# Interface mutations in a minibinder against an Xre/MbcA/ParS-like antitoxin

The target is an antitoxin Xre/MbcA/ParS-like toxin-binding domain-containing protein from Betaproteobacteria.

Target sequence: MMHEDTSFAELADQLAVLKRRQKELGLAALAHICRSDEVLAGRLRDAFGLDDEKAAEWLAQTGLAANASPIELLAGGRRDEVYNLLVSIAHGFGA

Starting binder sequence: LGNFSIKELATLFTVLYRLVKSKAGAPSPLRRRLYDAYWEVFRAFRRAKRTGSAADKAYVARLIGEKIAESGFEEAQREFEEMVRKLQQ

Modelled complex:
């Protein structure tokens, strides 16, 4: 729980914990996709290659279109929106 | 036609990319066909980058043109043809 006296050093430590948890959720999501959705797994491999950490980071990234992460879109059944976002990242916005 | 650099192929590929993005609001069957076309070209382009071979590069250029033609969207077809002419100057 944050307090009024929390230093920026303490805030940065708390932020690091949250970033680590977010990465863990992205890795778990990637593992789930690889077990259950070969088409989406293939598109993640197409886009990110062997960089599973980048794919995991992207899956958990908030602030993408619709203010939802790919994980949240998938949880809501919005798989086609995830495909559209994936085309965008693969092409590199102006590739 | 079959002698584009990787950079020139990326330019041609962006014509297909713009088409695909422009139809993000289209009915699901059309979106799925365009996404499949995009990824087929993407994989071919990745191979051409890896191998550097003239045959792989020529295939990418042909594949982009085929996917845009198969889409039936005349504006995208004109854009592709114009870009080919510009790059061959």
């Amino acid at each position: 729980m944050m307090h009024e006296d929390t230093s920026f050093a303490e805030l940065a430590d708390q932020l690091a914990v949250l970033k680590r948890r977010q990465k863990e959720l992205g890795l778990a999501a990637l593992a789930h996709i690889c077990r259950s959705d070969e088409v989406l797994a293939g598109r993640l491999r197409d886009a990110f290659g062997l960089d599973d950490e980048k794919a995991a980071e992207w899956l958990a990234q908030t602030g993408l279109a619709a203010n939802a992460s790919p994980i949240e879109l998938l949880a809501g059944g919005r798989r086609d929106e995830v495909y559209n976002l994936l085309v965008s990242i693969a092409h590199g916005f102006g590739a | 036609l079959g002698n584009f650099s990787i950079k020139e192929l990326a330019t041609l590929f962006t014509v297909l990319y713009r088409l695909v993005k422009s139809k993000a609001g289209a009915p699901s069957p059309l979106r799925r066909r365009l996404y499949d076309a995009y990824w087929e070209v993407f994989r071919a382009f990745r191979r051409a980058k890896r191998t550097g071979s003239a045959a792989d590069k020529a295939y990418v250029a042909r594949l982009i043109g085929e996917k845009i033609a198969e889409s039936g969207f005349e504006e995208a077809q004109r854009e592709f043809e114009e870009m080919v002419r510009k790059l061959q100057q």

All structures and outcomes described here are computed predictions, and none has been checked by experiment.

## The polar patch at target N84 and S88

The first variant carries the binder mutations F13Y and K21L, both in helix 1. In the starting design, F13 rests against target H91, while K21 hydrogen-bonds to target N84, including its backbone, and to target S88. The modelled interface deteriorates, and the starting design is retained. Y13 still meets target H91, but L21 only grazes target S88, and binder Y35 picks up a hydrogen bond to target N84. Losing the lysine's hydrogen bonds is a plausible cause, although the two mutations are not separated.

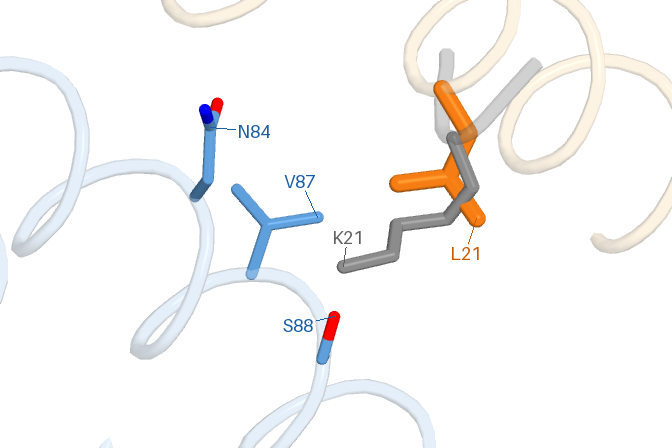
K21L near target N84, V87 and S88, with the old side chain in gray, the new one in orange and target residues in blue. These views use one predicted model apiece and draw its polar contacts as dashes; the text follows the consensus of the predictions, so the two can differ.

K21E alone reverses the charge of the same hydrogen-bonding lysine. It is predicted to weaken binding greatly. E21 makes only marginal contact with target N84, V87 and S88, and binder Y17 loses target S88. The bond from binder Y35 to target N84 appears again but does not compensate. Glutamate is shorter than lysine and cannot donate to a backbone carbonyl, which probably makes it a poor substitute.

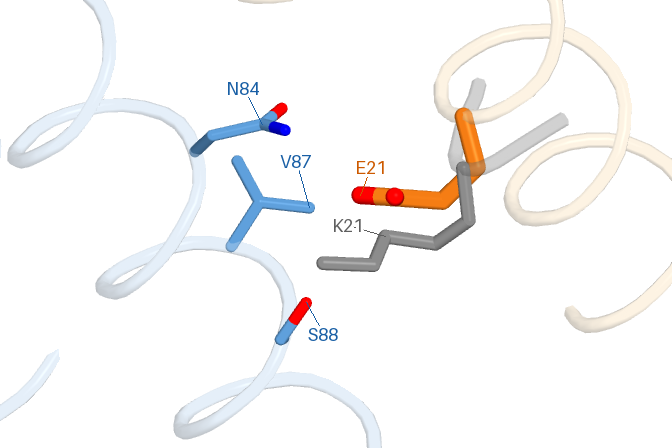
K21E beside target N84, V87 and S88.

K21Y puts an aromatic ring in place of the lysine that reaches target N84 and S88. This is predicted to destabilize the complex severely. Y21 scarcely reaches target S88, and binder Y35 once more bonds to target N84. Tyrosine can donate a hydrogen bond, but its rigid ring apparently cannot place the hydroxyl where the flexible lysine places its amine.

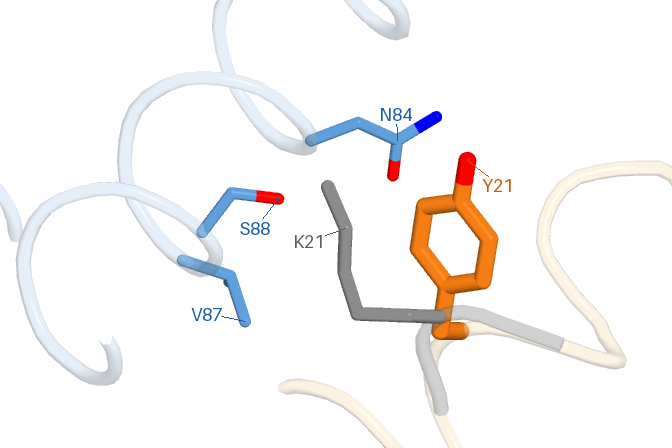
K21Y with target N84, V87 and S88.

## Target D80 and the binder periphery

S28R changes a helix 2 serine that has no stable contact with the target. The mutation is predicted to boost binding, and the variant becomes the best design so far. R28 forms a salt bridge with target D80, already a partner of binder R31, and farther along the helix K49 gains a hydrogen bond to the backbone of target G94. The long, positive side chain likely helps by reaching a carboxylate that serine could not.

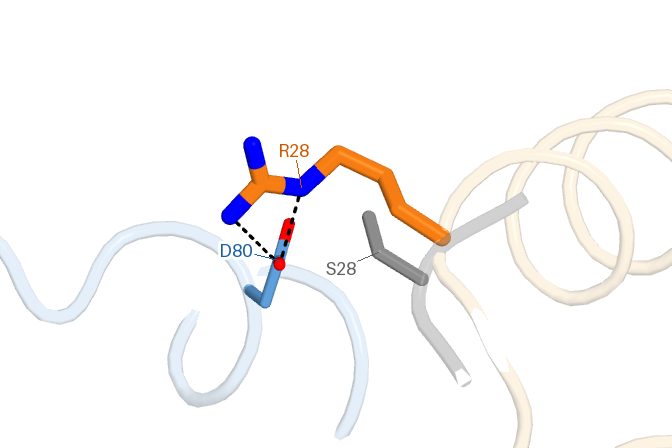
S28R and target D80.

E8Q removes a negative charge from a helix 1 position that does not engage the target. The modelled interface is essentially unchanged, and the mutation is not kept. Q8 finds no partner either, so this charge seems to matter little.

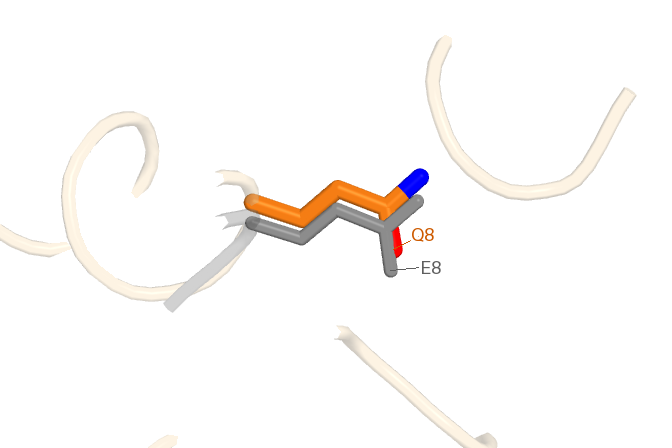
E8Q, with no target residue close enough to be drawn.

## The surface around target V87 and H91

The next variant combines Y17F, G25N and W39F. Binder Y17 lies against target V87, S88 and H91, and G25 sits in a loop without steady target contact. W39, in helix 2, covers target R43, D46, A47, L86, V87 and A90. The modelled interface improves, and all three mutations are carried forward.

F17 keeps target V87 and H91, F39 keeps the tryptophan's partners except target A47, and N25 stays unengaged. Binder V20 now meets target V87, while binder F13 and F45 lose target A95. The smaller, less polar rings may let the helices settle better around target V87, but no single mutation can be credited.

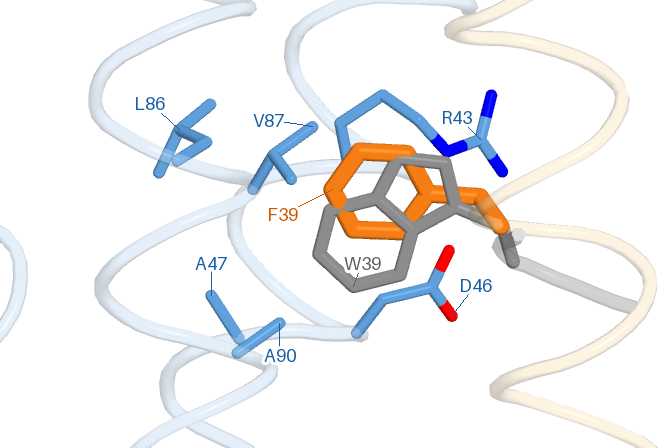
W39F among target R43, D46, A47, L86, V87 and A90.

K21M is made together with Y59E in helix 3 and E81D in helix 4. Of the original residues only K21 engages the target, at N84 and S88. The combination is predicted to diminish binding sharply and is discarded. M21 lies against target N84 and V87 without hydrogen bonds, and binder R32 loses a salt bridge to target D80. E59 and D81 make no target contact. Methionine offers reach without an amine, so the result fits a need for lysine's hydrogen bonds, though the other mutations may contribute.

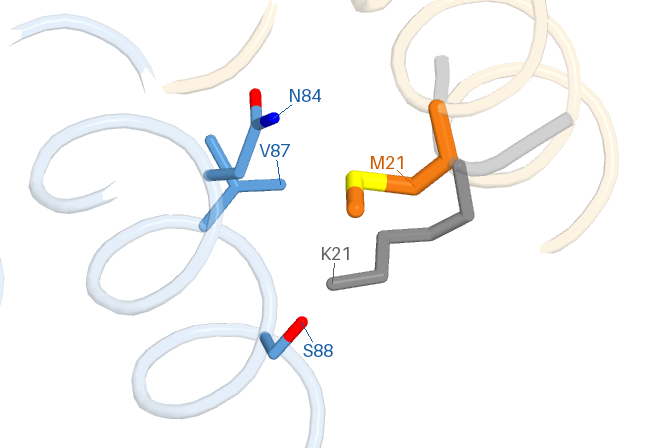
K21M next to target N84, V87 and S88.

F17L replaces the binder ring that spans target V87 and H91 with a branched aliphatic side chain. The complex is predicted to be strongly destabilized. L17 retains only target H91. Binder T14 loses its hydrogen bond to that histidine and binder V20 loses target V87, although binder F45 regains target A95. Hydrophobicity alone appears insufficient here: the broad ring probably both covers the target and holds its neighbours in position.

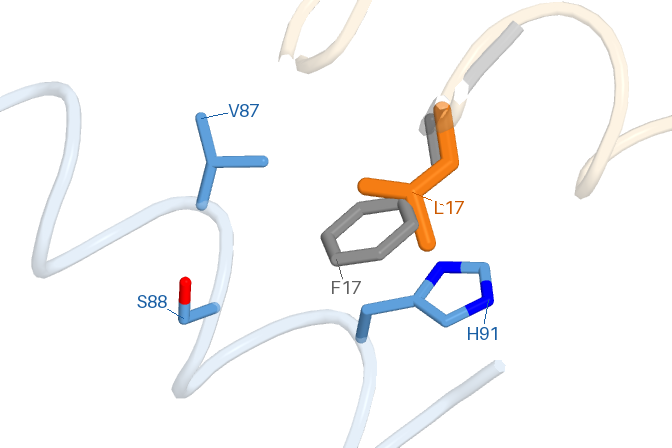
F17L with target V87, S88 and H91.

## Contacts along binder helices 1 and 2

Another variant introduces F13W, R32W and K49I. In the best design so far, F13 contacts target H91, R32 pairs with target D80 while lying near the like-charged target R79, and K49 bonds to the backbone of target G94. The modelled interface deteriorates markedly. W13 spreads over target A90, H91 and G94, and W32 rests on target R79 and Y83. However, I49 loses touch with the target, and binder Y38 no longer packs against target H91. The added bulk seemingly fails to repay the lost salt bridge and hydrogen bond, though the blame cannot be divided.

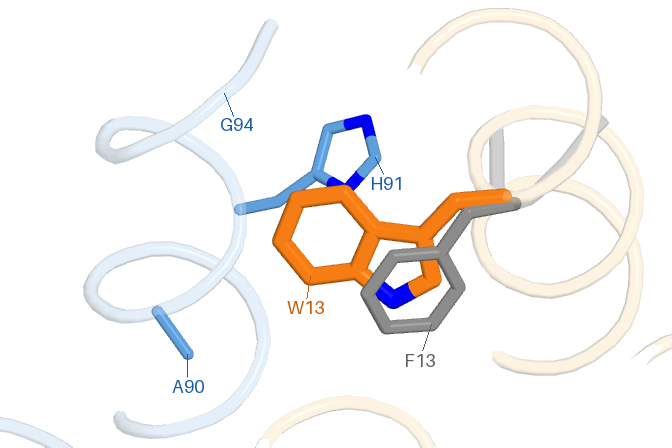
F13W beside target A90, H91 and G94.

F17L is then paired with R32L, replacing both the ring over target V87 and H91 and an arginine bridged to target D80. Together they are predicted to weaken binding substantially. L17 again holds only target H91, with the same losses at binder T14 and V20, while L32 touches target Y83. Because F17L alone carries a large penalty, this variant says little about R32L.

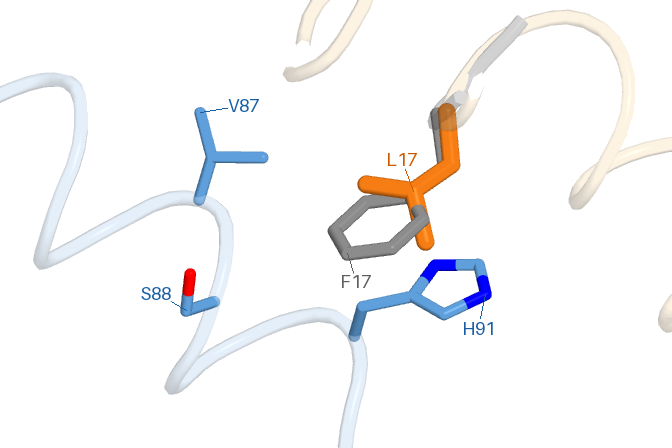
F17L near target V87, S88 and H91.

F17S, K21Q and Y35R alter three neighbouring contacts. Binder F17 covers target V87 and H91, K21 bonds to target N84 and S88, and Y35 lies across target D80, Y83, N84 and V87. A large loss of binding is predicted. The variant cannot be placed reliably on the target, so its contacts are unknown. Removing two rings from target V87 along with the lysine probably leaves too little to anchor it.

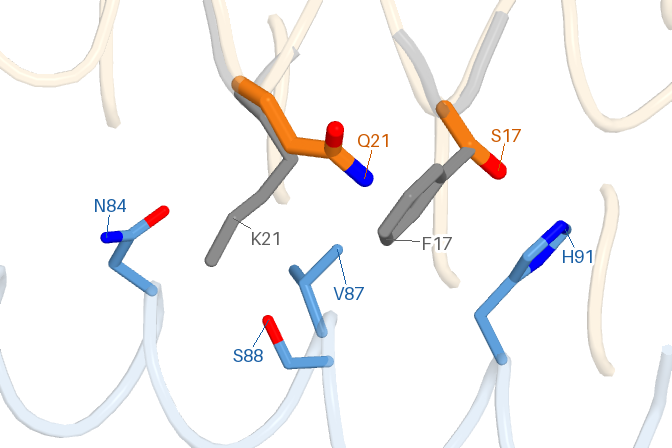
K21Q and F17S laid onto the earlier design's pose, with target N84, V87, S88 and H91.

F13M, K21I and K49R replace the binder residues that contact target H91, target N84 and S88, and the target G94 backbone, respectively. The set is predicted to destabilize the complex considerably. M13 only brushes target H91, and I21 hardly reaches target N84 and S88. R49 bonds instead to the backbone of target F93, and binder Y35 to that of target D80. Loss of K21 is again a likely contributor, as every replacement tried there accompanies a poorer prediction.

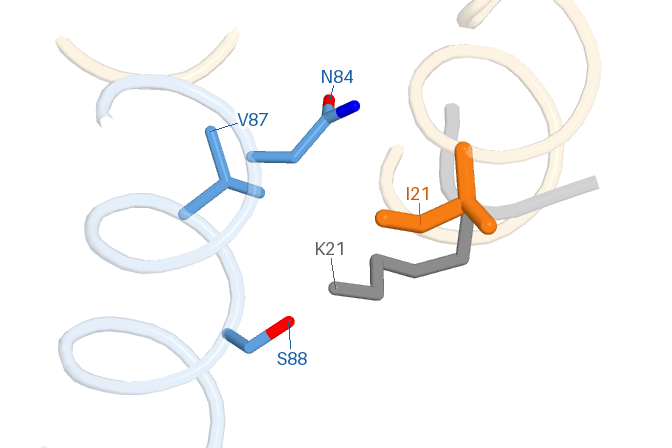
K21I with target N84, V87 and S88.

## Binder helix 3 and the region of target R43 and D46

G65A adds a methyl group at a helix 3 position with no steady target contact. Predicted binding stays about the same, and G65 is retained. A65 is also unengaged, and alanine's greater helix propensity brings no evident benefit.

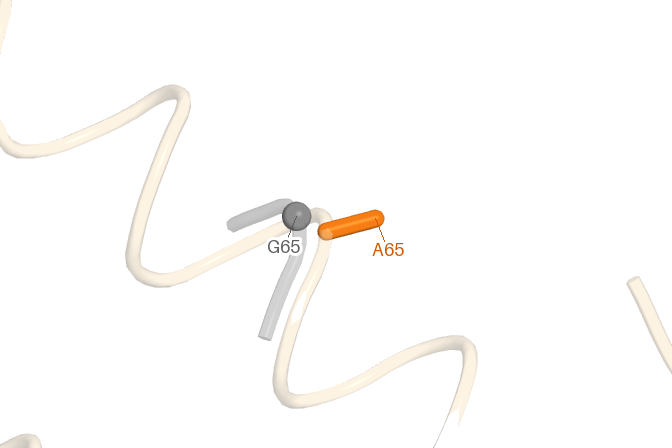
G65A, with no target residue near enough to be shown.

Y35E substitutes an acid for the binder ring lying on target D80, Y83, N84 and V87. The mutation is predicted to diminish binding and is dropped. E35 forms a salt bridge with target R43, as does binder D36, and binder R43 is no longer close to that like-charged target arginine. The ring's packing is gone, however, which suggests that it is worth more than these electrostatic gains.

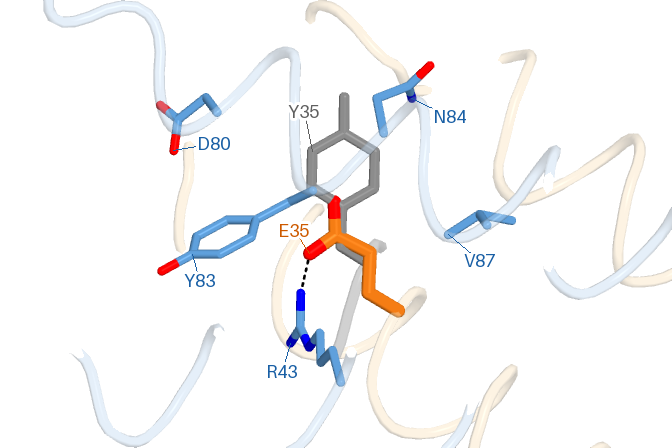
Y35E among target R43, D80, Y83, N84 and V87.

A55E and K67A change two helix 3 residues, neither in stable contact with the target. The pair is predicted to strengthen binding, giving a new best design so far. Neither new side chain engages the target. Binder D36 gains a salt bridge to target R43, while binder F39 loses target A90 and binder R46 loses its hydrogen bond to the target D46 backbone. These shifts do not clearly explain the gain. An indirect effect, perhaps from the binder's reduced positive charge, is possible.

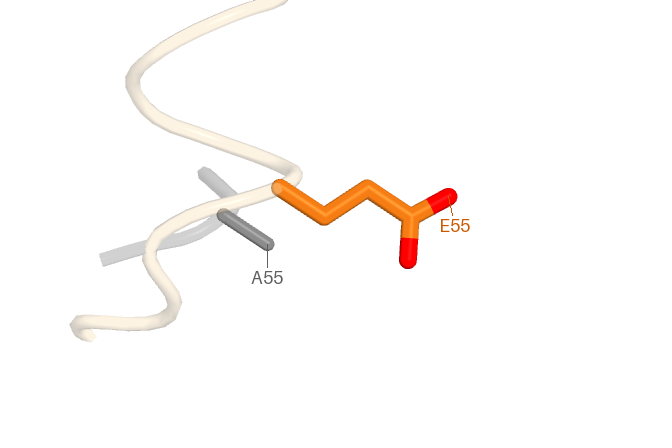
A55E, with no target residue within drawing range.

F42L, R43K and R46L all fall in binder helix 2. F42 lies against target D46, A90 and G94, and both binder arginines form salt bridges with target D46. The modelled interface deteriorates drastically, and the mutations are rejected. No reliable binding mode emerges. Losing the ring while removing one charge and shortening the other may undo this end of the interface, but the individual effects are unresolved.

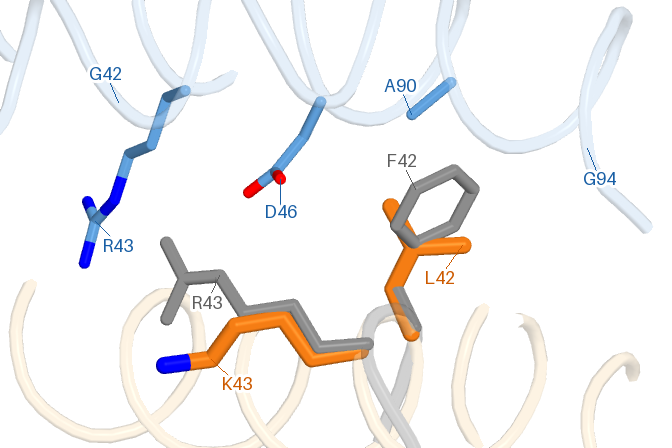
F42L and R43K laid onto the earlier design's pose, with target G42, R43, D46, A90 and G94.

## The overall interface

The best design overall carries Y17F, G25N, S28R, W39F, A55E and K67A. Its interface is modelled with confidence, and it is predicted to bind far better than the starting design.

Final binder sequence: LGNFSIKELATLFTVLFRLVKSKANAPRPLRRRLYDAYFEVFRAFRRAKRTGSAEDKAYVARLIGEAIAESGFEEAQREFEEMVRKLQQ

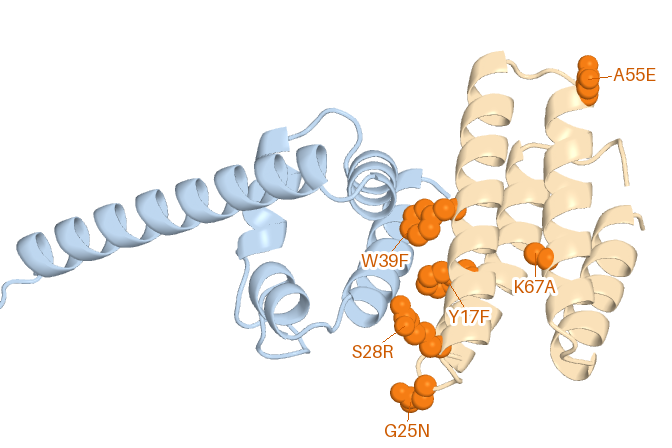
The final complex, with the target in pale blue, the binder in pale orange and side chains that differ from the start as orange spheres.

The predictions favor a binder that covers the target helix bearing Y83, V87, A90 and H91 with aromatic rings. Single mutations support rings at binder positions 17 and 35. Binder F13, Y38, F39 and F42 complete this surface, and binder T14 and Y38 hydrogen-bond to target H91. At position 21, the predictions favor lysine, whose long, flexible side chain donates hydrogen bonds to target N84 and S88.

Around this core, they favor complementary charges: binder R28, R31 and R32 at target D80, binder R43 and R46 at target D46, and binder D36 at target R43, with binder K49 reaching the target G94 backbone. Of these, only R28 is supported by a mutation of its own. The changes to avoid are replacing K21, reducing F17 to leucine, trading the Y35 ring for a charge, and stripping several contacts at once around target D46 or V87.